Side-chain swaps in a minibinder against a THUMP domain-containing protein

The target is a THUMP domain-containing protein from Nitrososphaerota, or possibly one domain of it.

Target sequence: MNDPINKLRLVCKLRGRAEVRDEELLSKFLSENWKVNGRIAELDGSTVKLLSLNPSRDEFMLTLNLKKPEHLENLVKSIARECWYIDIYYNFRGDEARRVAETLRIGFEEKGVFELRLSGARLKVSAYPSFKALTVSYRVGWAEVSKNIVLKVHKKLCGAPKSSILSKMMGWRR

Starting binder sequence: MKNVLEMSEKELEKYIIELVSKAQKEAESTDDPKEKKKIISDLHKELVEIHSEVHSSGLPLERIKALLNIFMTDPENYLENN

Structure prediction before any mutation:
């Protein structure tokens, strides 16, 4: 449990019928530079793991442990061409959860889920202080991915300076 | 698999926490690393299935999805570190 910022989850909703077997899915979306062995792919210390493929729901789920932001951006661009949407989950723990909450200027409230806009994305933030955890999630499709929204959000969550981001988000959208 | 989607948000939260607690108790009852790994793997599979059901339902269960993501990311850590 050393770096939860490097551990992201993607839940991807395919357009139309899934025709790719588990062992071929990662090769389909990752460039040839990745070493793919079954449900696991590796490149330069980054890993992508296929957690599930559910053809009856046209969904698959990935866990990412990434060392480079470009690995995230390239992967989501490849996936987004064939998906209606990608749901992206960040799971921050301990001191990183505190840092992210501070950066977004949100309090840890066990009963709170709230929304804020960041870099063109609509984030949902849930805090579980009893588990020292903060989950940030948002949905993108091709339109958002093609505008590099995923990379912009990643930089703010994982390298963001303290800023006035919260002044833009304090109203829940109507 | 209707029982998960028939629960209230609070009931589902309690159910998920109880699943993790049960797996923790089972893992603590053995010293065999292979048995511990199987218990963790079985928990992980169940959490993934619950997440898939909740996600596919389209229901606004954001707290539940967040809780599942916490436990799915590193279930071994929660089982061993409380």
């Amino acid at each position: 449990m050393n770096d939860p910022i490097n551990k992201l989850r993607l839940v991807c909703k395919l357009r139309g019928r899934a025709e790719v077997r588990d062992e071929e899915l990662l090769s389909k979306f990752l460039s040839e530079n990745w070493k793919v062995n079954g449900r696991i792919a590796e490149l330069d210390g980054s890993t992508v793991k296929l957690l599930s493929l559910n053809p009856s729901r046209d969904e698959f789920m990935l866990t990412l442990n990434l060392k480079k932001p470009e690995h995230l951006e390239n992967l989501v661009k490849s996936i987004a061409r064939e998906c209606w949407y990608i749901d992206i989950y960040y799971n921050f723990r301990g001191d990183e959860a505190r840092r992210v909450a501070e950066t977004l200027r949100i309090g840890f409230e066990e009963k709170g889920v709230f929304e804020l806009r960041l870099s063109g994305a609509r984030l949902k933030v849930s805090a579980y202080p009893s588990f020292k955890a903060l989950t940030v999630s948002y949905r993108v499709g091709w339109a958002e991915v093609s505008k590099n929204i995923v990379l912009k959000v990643h930089k703010k969550l994982c390298g963001a300076p303290k800023s006035s981001i919260l002044s833009k988000m304090m109203g829940w959208r109507r | 698999m209707k029982n998960v989607l028939e629960m209230s948000e609070k009931e589902l939260e309690k159910y998920i926490i109880e699943l993790v607690s049960k797996a923790q108790k089972e893992a603590e009852s053995t010293d065999d690393p292979k048995e511990k790994k199987k218990i963790i793997s079985d928990l992980h599979k169940e959490l993934v299935e619950i997440h898939s059901e909740v996600h596919s339902s389209g229901l606004p269960l954001e707290r539940i999805k967040a809780l599942l993501n916490i436990f799915m990311t590193d279930p071994e850590n929660y089982l061993e570190n409380n």

All structures and effects on binding described here come from calculation, not experiment.

The first candidate makes the binder swaps His51→Phe and Asp74→Trp, and predicted affinity rises sharply. On helix 2, Phe51 keeps histidine's contacts with target Met61 and Tyr89 and adds Val11, a largely nonpolar patch that plausibly suits a phenyl ring. On helix 3, Asp74 only grazes the target, and Trp74 finds no stable partner. Binder Glu76, Asn77 and Glu80 also gain polar contacts with target Arg9 or Lys7. Both swaps enter the running best.

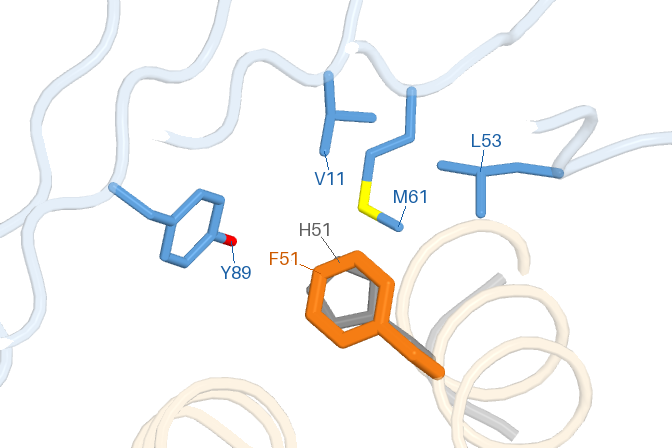
His51→Phe, with the old side chain gray, the new one orange, and target Val11, Leu53, Met61 and Tyr89 blue. The close-ups each come from a single predicted structure, whose polar contacts are dashed; the description keeps to bonds found in a majority of the models.

With Phe51→Tyr and Glu62→Arg, predicted affinity is much lower. Tyr51 hydrogen-bonds to target Tyr89 but brings a hydroxyl into the nonpolar patch. On helix 3, Arg62 replaces a salt bridge to target Lys124 with a close pair of positive charges. Either change could be responsible.

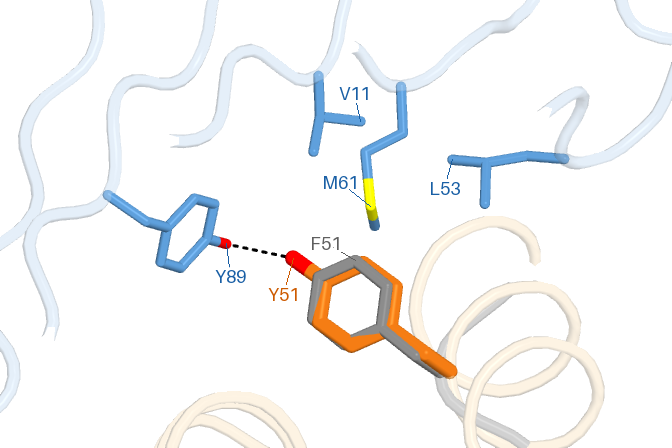
Phe51→Tyr beside target Val11, Leu53, Met61 and Tyr89.

Pairing Phe51→His with Asn77→His is expected to hurt. His51 retains target Met61 but loses Val11 and Tyr89, while His77 gives up a hydrogen bond to target Lys7. This fits a preference for Phe51 without isolating it.

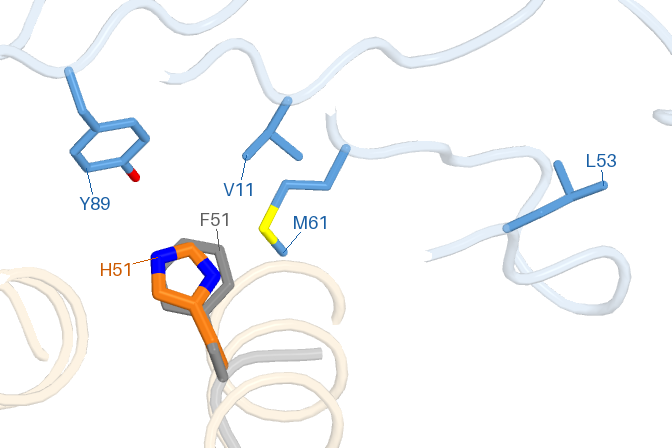
Phe51→His with target Val11, Leu53, Met61 and Tyr89.

Ala66→Ser and Glu80→Asp, both on helix 3, leave predicted affinity about level. Serine stays against target Thr135 and adds a hydrogen bond to it, and aspartate pairs with target Lys49 as well as Lys7. The new polar contacts may only repay the cost of shedding water. The running best is unchanged.

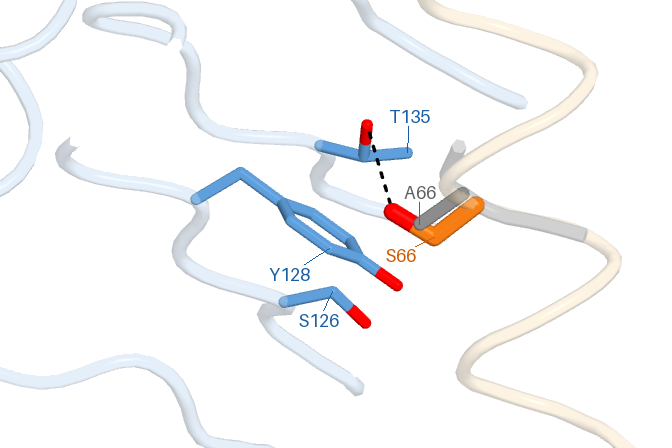
Ala66→Ser near target Ser126, Tyr128 and Thr135.

For Ser52→Lys with Glu80→Thr, the predicted effect is strongly negative. Binder position 52, on helix 2, only brushes the target around Asn54 with either side chain. Thr80 forfeits the salt bridge to target Lys7, the more visible loss, though the added lysine may contribute.

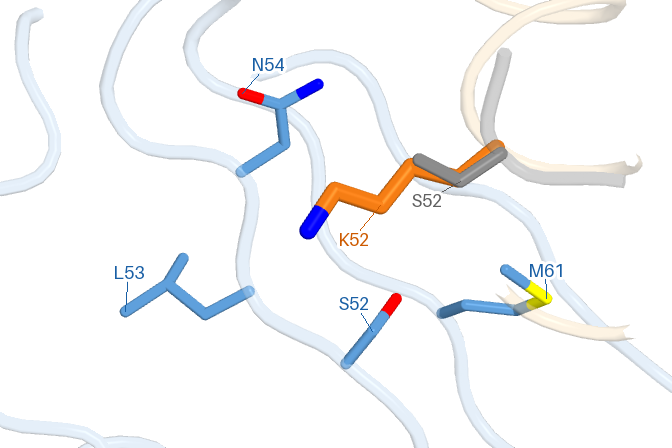
Binder Ser52→Lys near target Ser52, Leu53, Asn54 and Met61.

The next candidate carries His55→Phe and Leu67→Tyr, and predicted affinity falls steeply. His55, on helix 2, hydrogen-bonds to target Glu59 and Asp87; phenylalanine covers these carboxylates without bonding to them, which is probably costly. Tyr67, on helix 3, keeps leucine's contacts with target Tyr128 and Phe131, but binder Glu13 loses its hydrogen bond to that Tyr128.

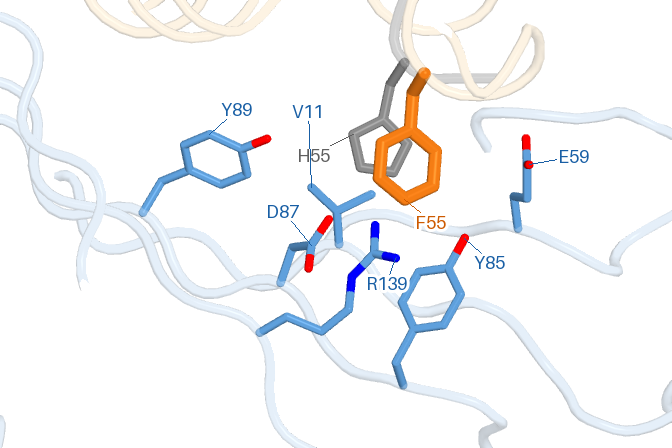
His55→Phe among target Val11, Glu59, Tyr85, Asp87 and Tyr89.

Glu62→Asp with Arg63→Trp makes little difference to predicted affinity. The shorter acid preserves the salt bridge to target Lys124. Trp63, on helix 3, removes a positive charge near target Lys111 and spreads onto Ser126 and Ala127, but loses a backbone hydrogen bond to target Tyr128. Gains and losses may cancel, and neither swap is kept.

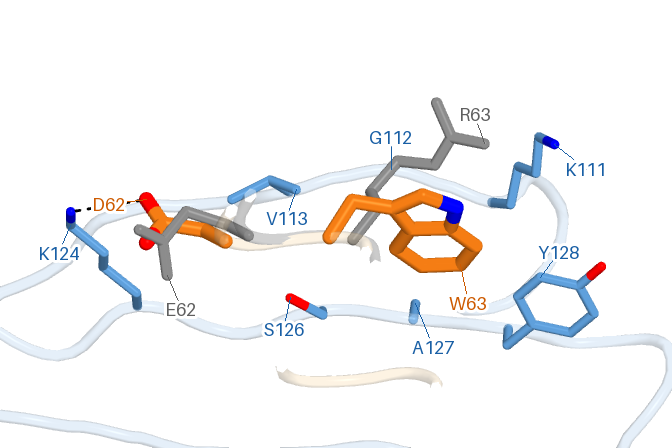
Arg63→Trp and Glu62→Asp with target Lys111, Val113, Lys124 and Tyr128.

Ile17→Tyr and Ala66→Val are expected to hurt considerably. On helix 1, Ile17 rests against target Phe131, a contact tyrosine does not maintain. Val66 reaches beyond target Thr135 to Ser126 and Tyr128, yet binder Arg63 loses its backbone hydrogen bond to the latter, perhaps because the branched side chain displaces the helix.

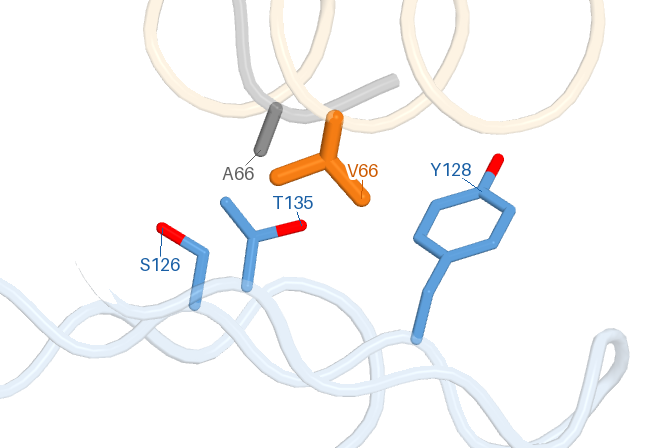
Ala66→Val beside target Ser126, Tyr128 and Thr135.

When Ser52→Val accompanies Met72→Glu, predicted affinity is far lower. In the running best, binder Ser52 is peripheral and Met72, on helix 3, lies against target Arg9. Glutamate might seem a natural partner for that arginine, but the candidate cannot be placed reliably on the target, so contacts cannot explain the result.

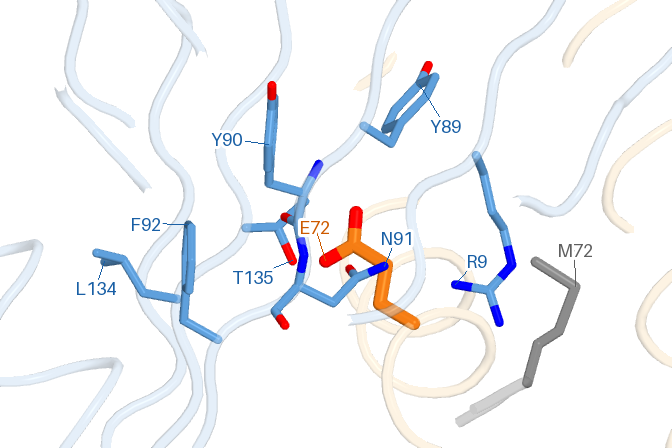
Met72→Glu, laid onto the earlier design's pose, near target Arg9, Tyr89 and Asn91.

Glu13→Lys and Glu76→Lys have a large negative predicted effect. Glu13, on helix 1, pairs with target Lys111, and Glu76, on helix 3, with target Arg9. Lysines would presumably turn both attractions into repulsions, although the new binding arrangement is too uncertain to confirm this.

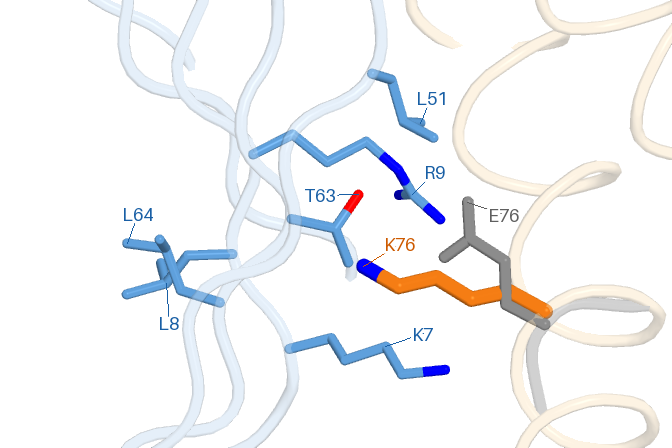
Glu76→Lys, superposed on the earlier design's pose, near target Lys7, Arg9 and Thr63.

With Ala66→Ile and Asn69→Arg, predicted affinity falls a long way. Ala66 sits against target Thr135, while Asn69, a turn further along helix 3, touches target Tyr89 and makes a backbone hydrogen bond to Arg9. No dependable complex emerges for the candidate, so crowding by isoleucine and repulsion between arginines remain conjectures.

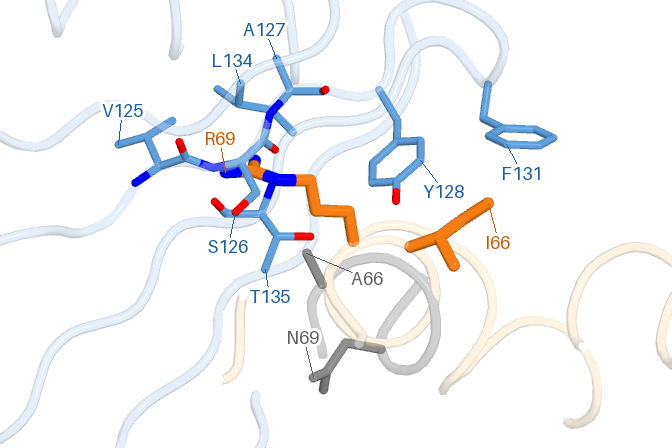
Asn69→Arg and Ala66→Ile, overlaid on the earlier design's pose, with target Ser126, Tyr128, Phe131 and Thr135.

A candidate bearing Ile17→Val and Glu62→Lys has lower predicted affinity. The shorter valine loses hold of target Phe131. Lys62 finds a salt bridge to target Glu115 but sits near the like charge of target Lys124, again suggesting that an acid suits this position better.

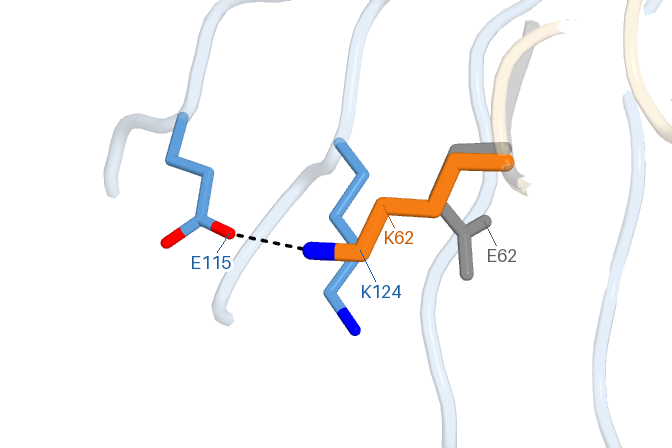
Glu62→Lys with target Glu115 and Lys124.

Thr30→Ser together with Val48→Gln is expected to hurt. Binder position 30 lies in a loop with no lasting target contact, and position 48, on helix 2, only skims target Leu51 and Met61 before and after. The contacts offer no clear explanation.

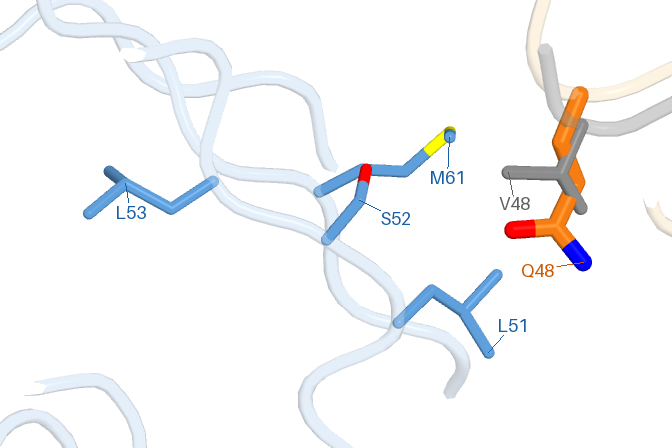
Val48→Gln near target Leu51, Ser52, Leu53 and Met61.

For Arg63→Tyr and Glu76→Leu, the predicted effect is negative. Tyr63 lies along the target loop from Lys111 to Val113 but loses arginine's contacts with target Tyr128. Leu76 trades the salt bridge to target Arg9 for packing against target Lys7 and Thr63. The new packing apparently does not cover these losses.

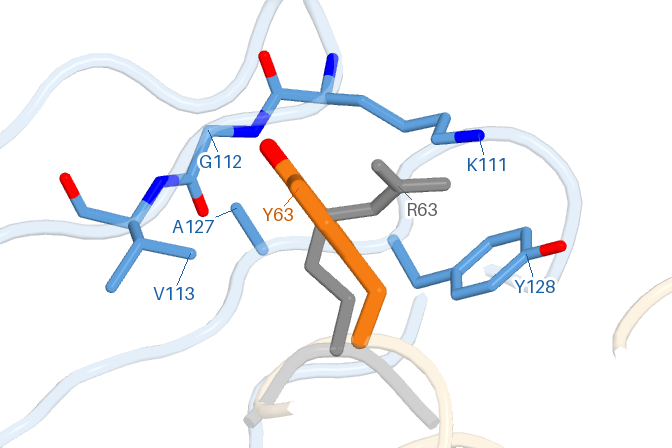
Arg63→Tyr beside target Lys111, Gly112, Val113 and Tyr128.

With Trp74→Asp and Pro75→Gln, predicted affinity is much higher. Where tryptophan has no stable partner, the restored Asp74 now forms a salt bridge with target Arg93. Binder Thr73 gains a hydrogen bond to target Asn91 and contact with Lys7, and binder Val48 settles against target Leu51. Neither residue at position 75 engages the target steadily, but removing proline may let helix 3 seat better. The contributions cannot be separated, and this candidate becomes the running best.

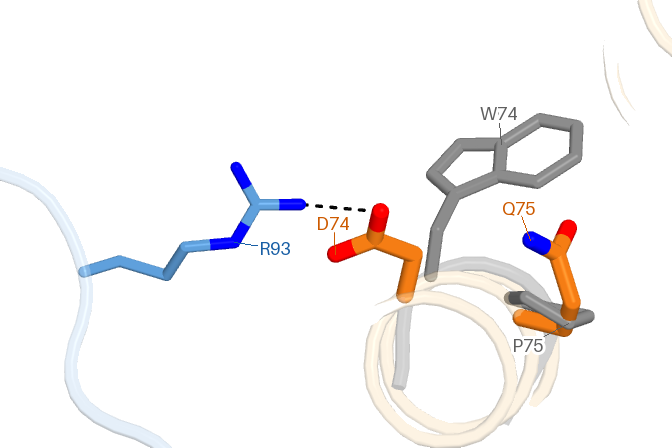
Trp74→Asp and Pro75→Gln with target Arg93.

On this background, Glu62→Phe and Asp74→Ile make predicted affinity fall. The new side chains still touch target Lys124 and Arg93, respectively, but both salt bridges disappear. Nonpolar contact seems a poor substitute for charge pairing here, and the swaps are not kept.

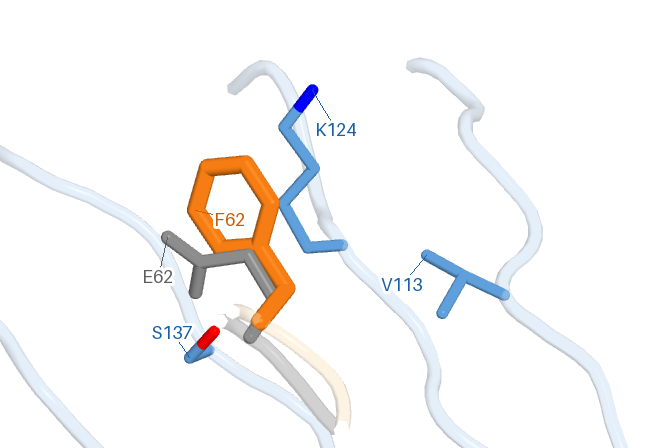
Glu62→Phe near target Val113, Lys124 and Ser137.

The best design overall differs from the start only by His51→Phe and Pro75→Gln. Its predicted affinity is much higher, and its interface is modelled with confidence.

Final binder sequence: MKNVLEMSEKELEKYIIELVSKAQKEAESTDDPKEKKKIISDLHKELVEIFSEVHSSGLPLERIKALLNIFMTDQENYLENN

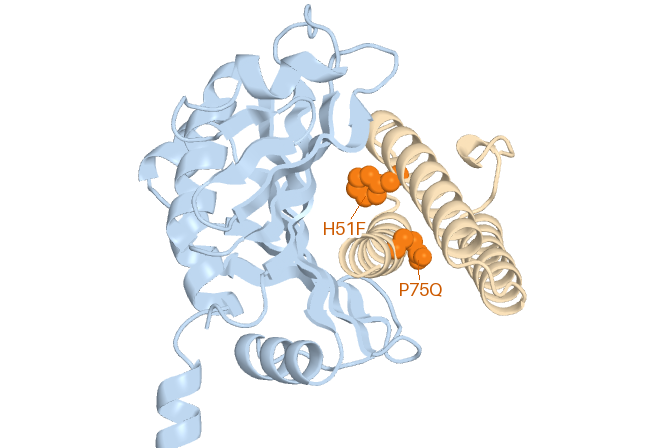
The final complex, with the target pale blue, the binder pale orange, and the side chains from His51→Phe and Pro75→Gln as orange spheres.

The predictions favor a binder that lays helices 2 and 3 across the target's strands. On helix 2, they favor a nonpolar ring at position 51 against target Val11, Met61 and Tyr89, and a hydrogen-bonding histidine at 55 facing target Glu59 and Asp87. Hydrophobic binder residues Ile17, Leu67, Ile70 and Phe71 cover the area around target Tyr128 and Phe131. Position 66 appears to need a small side chain, alanine or serine, and position 75 may do better without proline.

Around this core, the predictions favor acids at binder positions 62, 74, 76 and 80, opposite target Lys124, Arg93, Arg9 and Lys7, respectively, along with glutamate at 13. They generally disfavor reversing or removing these charges, adding bulk at 66, or covering the target's carboxylates with a nonpolar ring. Because the swaps come in pairs, each preference is an inference from their combined effects.